# Designing a nanobody against a bacterial cupin domain protein

This site on a bacterial cupin domain protein poses a problem of mixed chemistry. Its strands and loops offer nonpolar side chains that a binder can cover, but they lie among lysines, histidines and acidic residues, which are costly to shield from water without a polar partner.

Target sequence: MIIDFNQIEEVRIDGFKGGRGELLTRNFVDACNKIMYSILKPGASSGFHTHVCNSEIIYIVSGIATFHYDDHVETATAGQVHYCPMGHSHYMENDTTENLVYFAVVPEHH

Starting nanobody: QVQLVESGGGLVQAGGSLRLSCAASGRTFSIKAIAWFRRAPGKEREFVAAIRWEGGSTYYTDSVKGRFTISRDHAKNTVSLQMNSLRPEDTAVYYCAALVENPPYGDDFLSWGQGTRVTVSA

Structure prediction before any mutation:
């Protein structure tokens, strides 16, 4: 099957997972995966959260992401992937003046 | 809301066993999984084991595989962690956490218990 994000309604979320600022996101969700194309606005962040029975794979399309991953801070730019395995915690922030555009998958571990 | 109560912690010698229990109450129909985490002195909380509420699939961190067993009793809304062949490095406060479904906005969240202390002496 082909997922065309242009045919999925963009949803605006303020304070995604307890973070700050604005996330624009287009989601395809089934029993196995949450598949997302998202824009994290300048100065915005997600909230700190833990993955249980799933994980998260975040591919940076454009911009610079700052990840707080467990007790570490790391950055990713276009073409890089941040991977949060099951049992680990993270949040993402956009400390820049430009949009952060990313593709993400949250696979369920059955 | 989901409430969790841990029990079964204590002091045990290396090589010994303990069985932890986590009793869930409240809106238990929204639980996707129950997990155990632990926090050793001076360290961050780390994942230990999880069991899916439906289907019963289990997951373990590498350091406990073969020694710890997680199981559930749906009739009693409880999850147990059987800990065998305990080592001093297993010393921690053990927390039960429920992964709770949060529709319609889709992001699951953890509901935490108070913790139970496990001390493994050499």
């Amino acid at each position: 099957m082909i997922i065309d994000f242009n045919q999925i309604e963009e949803v605006r979320i303020d304070g995604f997972k307890g973070g700050r600022g604005e996330l624009l996101t287009r989601n395809f969700v089934d029993a196995c995966n949450k598949i997302m194309y998202s824009i994290l606005k300048p100065g915005a962040s997600s909230g700190f959260h833990t993955h249980v029975c799933n994980s998260e794979i975040i591919y940076i399309v454009s911009g610079i992401a700052t990840f707080h991953y467990d007790d570490h801070v790391e950055t990713a730019t276009a073409g890089q992937v941040h991977y949060c395995p099951m049992g680990h915690s993270h949040y993402m922030e956009n400390d820049t003046t430009e949009n952060l555009v990313y593709f993400a998958v949250v696979p369920e571990h059955h | 809301q989901v409430q969790l109560v841990e029990s079964g912690g204590g002091l045990v010698q290396a090589g010994g066993s303990l069985r932890l229990s986590c009793a869930a109450s409240g809106r238990t129909f929204s639980i996707k999984a129950i997990a155990w985490f632990r926090r050793a002195p001076g360290k961050e909380r780390e994942f230990v084991a999880a069991i899916r509420w439906e289907g019963g699939s289990t997951y373990y961190t590498d350091s406990v595989k073969g020694r710890f067993t997680i199981s559930r009793d749906h009739a009693k809304n409880t999850v147990s962690l059987q800990m065998n062949s305990l080592r001093p490095e297993d010393t921690a406060v053990y927390y039960c956490a429920a992964l709770v479904e949060n529709p319609p906005y889709g992001d699951d969240f953890l509901s935490w218990g108070q913790g139970t202390r496990v001390t493994v002496s050499a």

Nothing here has been assayed; all structures and effects on binding are model predictions. Numbering is sequential along each chain and follows no antibody scheme. Residues belong to the binder unless marked as the target's. Each step makes one or more swaps in the baseline, the best design so far.

1. Next to the baseline, the Lys32Arg + Asp107Arg variant is predicted to bind worse and is dropped. Lys32 in CDR1 forms a salt bridge with target Glu108, while Asp107 in CDR3 pairs with target Lys34 and lies against target Lys17. The variant cannot be placed reliably. A positive charge facing these lysines is a plausible cause, though the swaps are not separated.

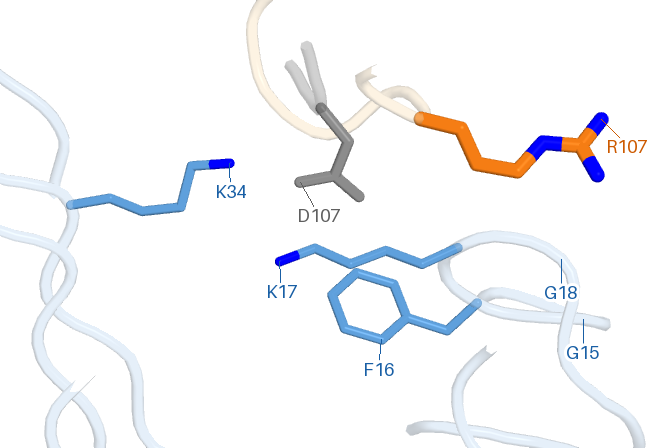
Asp107Arg near target Phe16, Lys17 and Lys34, with the old side chain gray, the new one orange and target residues blue. Only one of the repeated predictions is pictured each time, with dashes for its possible hydrogen bonds; some don't hold up in repeat predictions, and the text doesn't count them.

2. As far as predicted binding goes, Phe109Glu is neutral. Neither side chain at this CDR3 position keeps in contact with the target, which may be why an acid can replace a ring. Arg52 gains a hydrogen bond to the backbone of target Cys53, but the baseline stands.

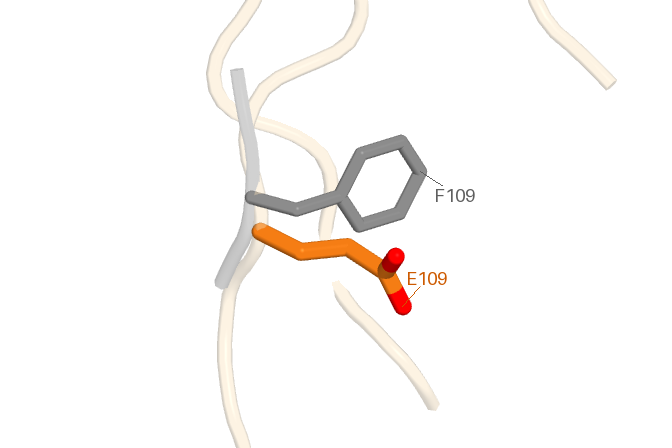
Phe109Glu, with no target residue near enough to draw.

3. In mutant Lys32Met + Arg52Met + Tyr59His, modelled binding is diminished, so the swaps are discarded. Lys32 and CDR2's Arg52 both pair with target Glu108. Tyr59, also in CDR2, rests on target Cys53, Met86, His109 and His110 and hydrogen-bonds to the backbone of those histidines. No dependable pose emerges, but methionine cannot form the salt bridges, and histidine is shorter than tyrosine.

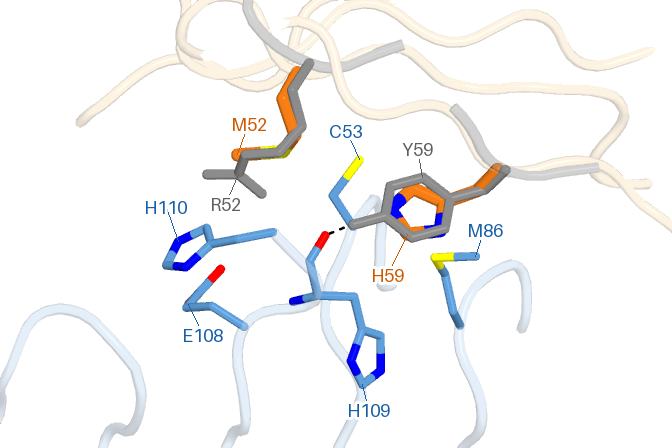
Tyr59His and Arg52Met beside target Cys53, Met86, Glu108, His109 and His110.

4. The binder with Leu99Gln + Leu110Thr is computed to be comparable to the baseline, which stays. Both CDR3 leucines touch target Val52, and Leu110 also meets target Thr50. Polar replacements might be expected to weaken this packing, and with the variant's placement uncertain, contacts cannot explain the tolerance.

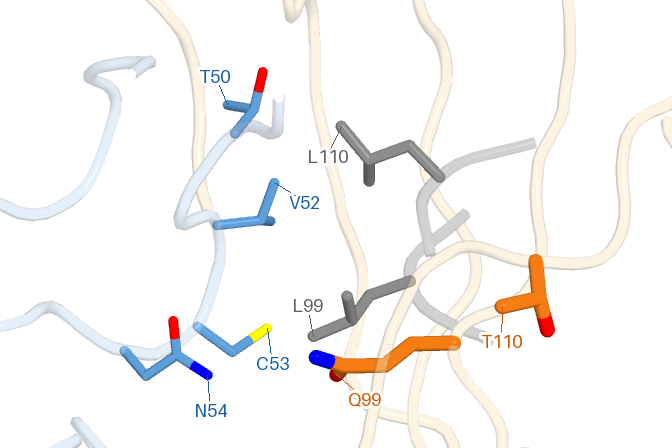
Leu99Gln + Leu110Thr near target Thr50, Val52, Cys53 and Asn54.

5. For Lys32Arg + Asp107Gln, the prediction is worse binding, and neither swap is kept. The bound arrangement is unclear. Glutamine removes the charge that pairs with target Lys34 without reversing it, so losing that bridge may be harmful in itself. However, Lys32Arg is shared with step 1 and could contribute to both results.

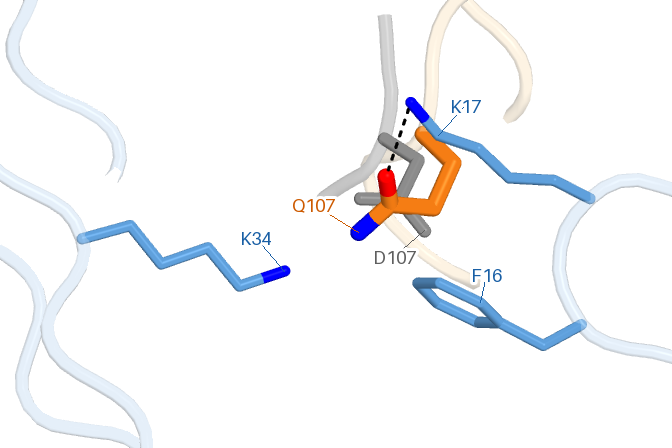
Asp107Gln with target Phe16, Lys17 and Lys34.

6. Leu99Met leaves the nanobody an equally good binder in the model. The flexible, nonpolar methionine keeps leucine's contact with target Val52. Ala35 now meets that valine too, while Ala33 touches target Cys53 and Arg52 hydrogen-bonds to its backbone. These additions bring no clear gain, and the swap is not adopted.

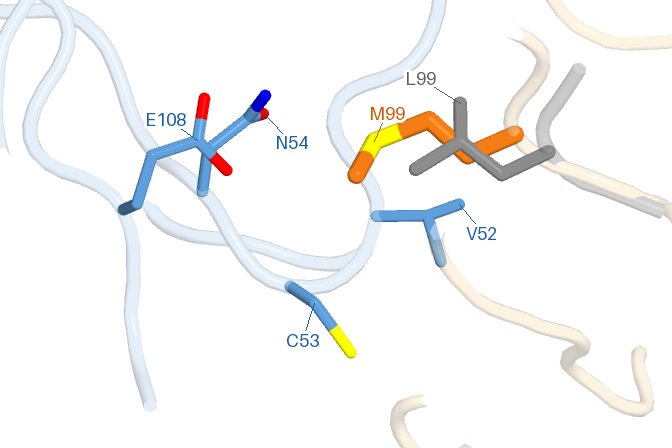
Leu99Met among target Val52, Cys53, Asn54 and Glu108.

7. Compared with the baseline, Lys32Thr + Arg52Tyr is expected to bind worse and is set aside. Both positive partners of target Glu108 disappear, as in step 3, but this time Tyr59 is intact. That suggests the charge pairing matters, although there is no trustworthy structure to show it.

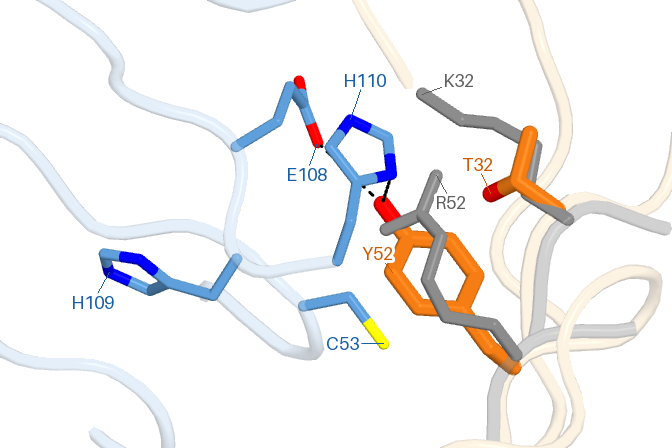
Arg52Tyr and Lys32Thr near target Cys53, Glu108, His109 and His110.

8. For modelled binding, Ala33Ile + Asp107Tyr is detrimental, and the baseline holds. Ala33 in CDR1 only grazes target Cys53, and the variant finds no settled placement. Isoleucine may crowd that spot, while tyrosine forfeits the salt bridge to target Lys34, a loss shared with steps 1 and 5.

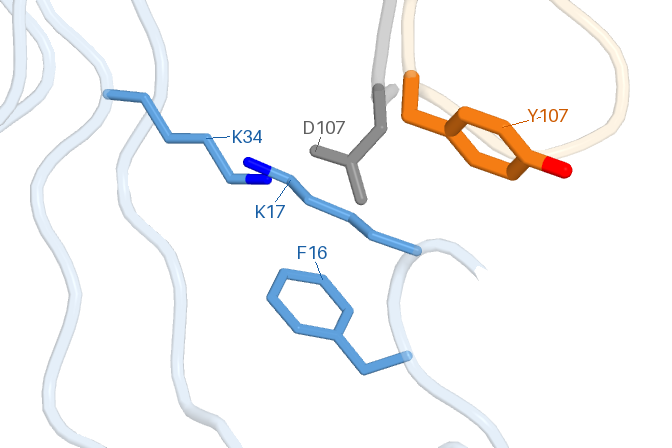
Asp107Tyr laid onto the earlier design's pose, with target Phe16, Lys17 and Lys34.

9. In mutant Pro104Asn, predicted binding is preserved. Neither residue at this CDR3 position holds a lasting contact, and the rigid proline seems dispensable in this baseline. Leu99 loses its contact with target Val52 at no evident cost. With nothing gained, proline stays.

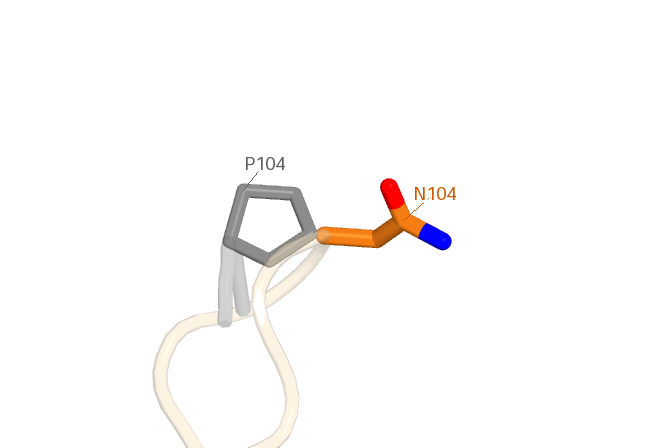
Pro104Asn, with no target residue within drawing distance.

10. The binder with Asp108Glu is a far stronger predicted hit and becomes the baseline. This CDR3 aspartate has no stable contact, and glutamate, one methylene longer, only brushes target Lys17. The pose shifts, however: Lys32 reaches target Cys53, framework Phe47 trades target Met86 for target Thr50, and the Pro104 backbone hydrogen-bonds to target Lys34. Tyr59 stops packing against target Cys53 and His109. The gain may come from this rearrangement, since the glutamate's own contact hardly explains it.

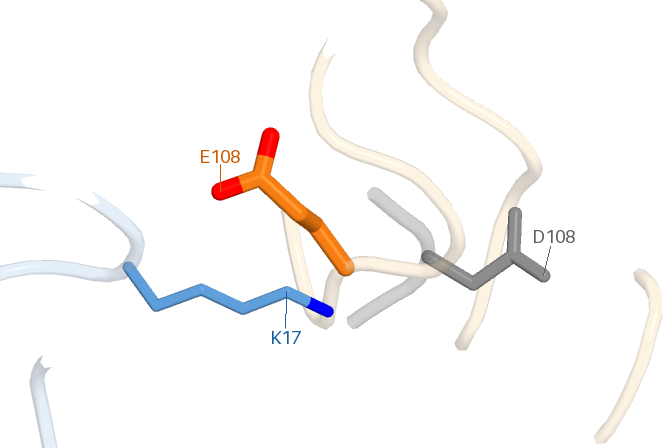
Asp108Glu beside target Lys17.

11. With Lys32Gln + Tyr59Asn + Leu99Gly, the model expects far worse binding, and the set is rejected. In the baseline, Lys32 pairs with target Glu108, Tyr59 covers target Val52 and Met86, and Leu99 covers target Val52 and Cys53. The variant has no reliable pose. Losing a charge and much nonpolar surface together is a likely cause, but no single swap can be blamed.

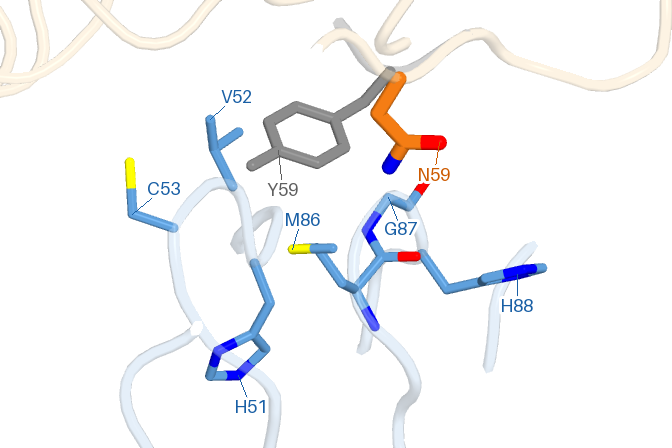
Tyr59Asn overlaid on the earlier design's pose, near target Val52, Cys53, Met86 and Gly87.

12. Lys32Arg + Tyr59Val + Tyr105Asp leaves a far weaker predicted binder and is not kept. Tyr105 in CDR3 lies against target Ile13 and Phe16, and its backbone hydrogen-bonds to target Lys34. Aspartate probably suits that nonpolar patch poorly, and valine lacks the reach of Tyr59. The new contacts are uncertain, and Lys32Arg again complicates the reading.

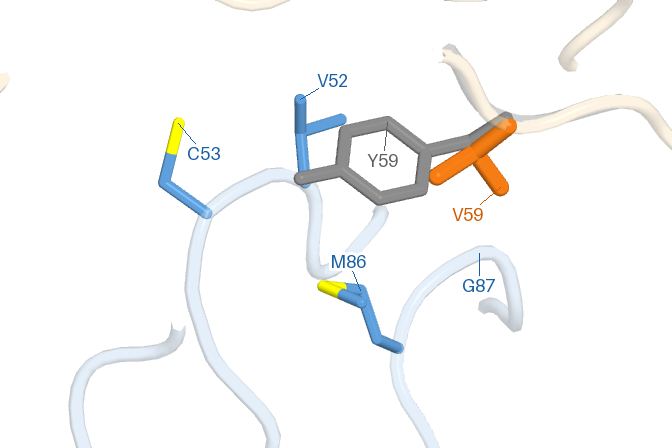
Tyr59Val overlaid on the earlier design's pose, with target Val52, Cys53, Met86 and Gly87.

13. Next to the baseline, Leu99Met + Leu110Val is predicted to bind better, and both swaps carry forward. Met99 touches target Val52 and Cys53 as leucine does, and neither residue at 110 has a persistent contact in this pose. Tyr59 regains its packing with target Cys53 and His109, while Phe47 leaves target Thr50. Leu99Met alone is neutral in step 6, so the benefit could reflect the valine, the combination or the shifted pose.

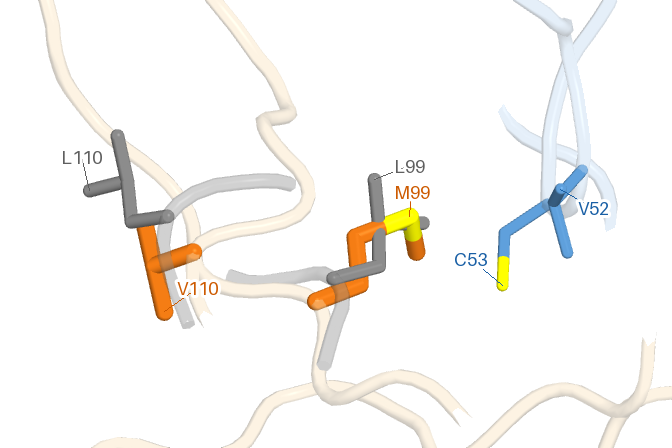
Leu99Met + Leu110Val near target Val52 and Cys53.

14. As far as computed binding goes, Ser57Asn + Glu101Arg + Tyr105Leu is strongly detrimental and is dropped. Position 57 in CDR2 skims target His110 before and after, and position 101 in CDR3 has no firm contact with either charge. Leu105 keeps target Ile13 but loses target Phe16. Phe47 moves from target Gly87 to target Thr50, and Tyr59 loses target Cys53 and its hydrogen bond to target His109. The missing aromatic contact is one plausible cause.

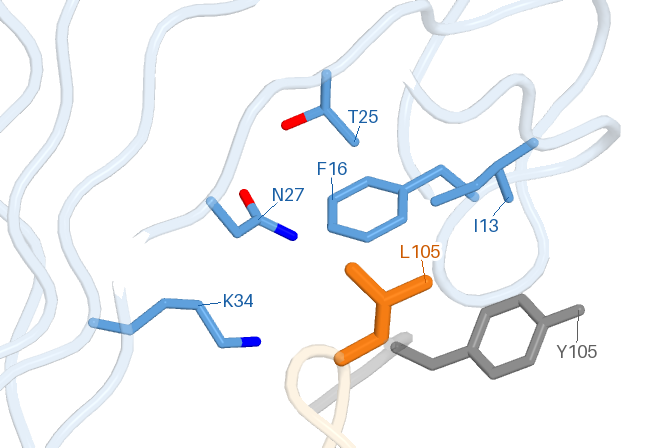
Tyr105Leu among target Ile13, Phe16, Thr25, Asn27 and Lys34.

15. In mutant Tyr105Met, predicted binding is greatly diminished, so tyrosine stays. Like leucine, methionine reaches target Ile13 but misses target Phe16. Lys32 also loses target Cys53, and the Pro104 backbone loses its hydrogen bond to target Lys34. This swap isolates position 105 and suggests that nonpolar character is not enough: the broad ring may both cover the patch and position the loop.

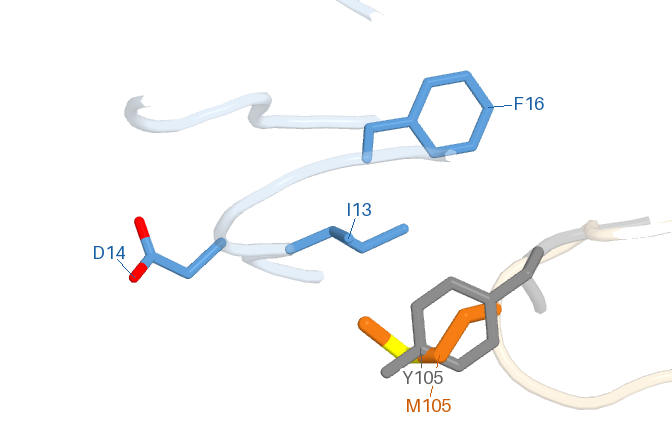
Tyr105Met beside target Ile13, Asp14 and Phe16.

16. The binder with Glu54Asp + Ser57Asn + Phe109Glu is a stronger predicted hit and becomes the baseline. Where serine makes only glancing contact, Asn57 rests against target His110 and its amide hydrogen-bonds to that residue's backbone. Position 54 in CDR2 still has no steady partner, and Glu109 gives up phenylalanine's contact with target Val52. The pose shifts, bringing Ala33 onto target Cys53, Phe37 onto target Gly87, and Glu44 near the like-charged target Asp70. Lys32, Phe47 and Tyr59 lose packing with target Cys53, Val52 and His109, respectively. The new hydrogen bond may help, but Ser57Asn is never tested alone and makes no such bond in step 14.

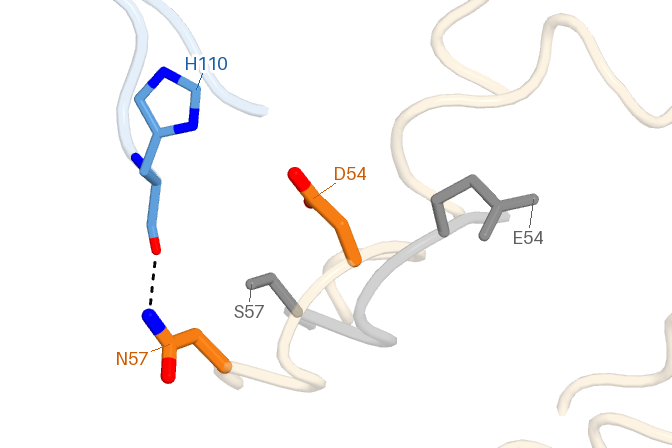
Ser57Asn and Glu54Asp with target His110.

The best design overall carries Glu54Asp + Ser57Asn + Leu99Met + Asp108Glu + Phe109Glu + Leu110Val. It is predicted to bind far better than the start, and its interface is modelled with confidence.

Final sequence: QVQLVESGGGLVQAGGSLRLSCAASGRTFSIKAIAWFRRAPGKEREFVAAIRWDGGNTYYTDSVKGRFTISRDHAKNTVSLQMNSLRPEDTAVYYCAAMVENPPYGDEEVSWGQGTRVTVSA

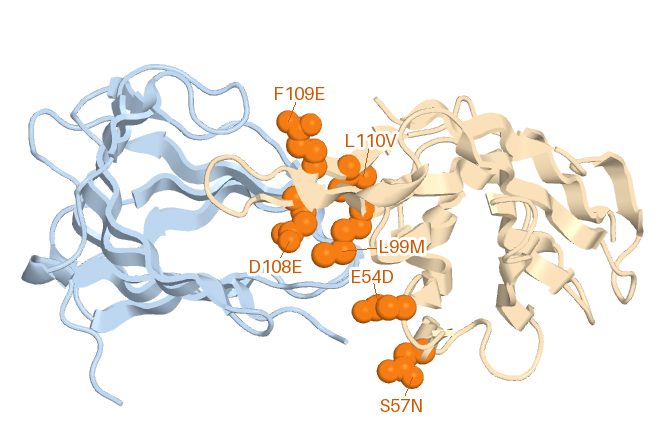
The whole final complex, with the target pale blue, the binder pale orange and side chains that differ from the start as orange spheres.

The predictions favor complementary charges around a largely nonpolar contact. Lys32 and Arg52 supply positive partners for target Glu108, and Asp107 supplies an acid for target Lys34. Ala33, Phe37, Phe47, Met99, Val110 and Trp112 together cover target Thr50, Val52, Cys53, Met86 and Gly87. Tyr59 and Asn57 combine packing with hydrogen bonds to the backbone of the target's terminal histidines. Support for these roles comes mostly from contacts and combined swaps.

Single swaps give the clearest predicted preferences: glutamate over aspartate at binder position 108, even though it ends up near target Glu108 while hydrogen-bonding to target Asn54, and tyrosine over methionine at 105. That tyrosine meets target Ile13 and Phe16 when tested and target Val11 in the final pose. The predictions argue against removing the charges at 32 and 52, neutralizing or reversing Asp107, and replacing the tyrosines at 59 and 105 with smaller or nonaromatic side chains.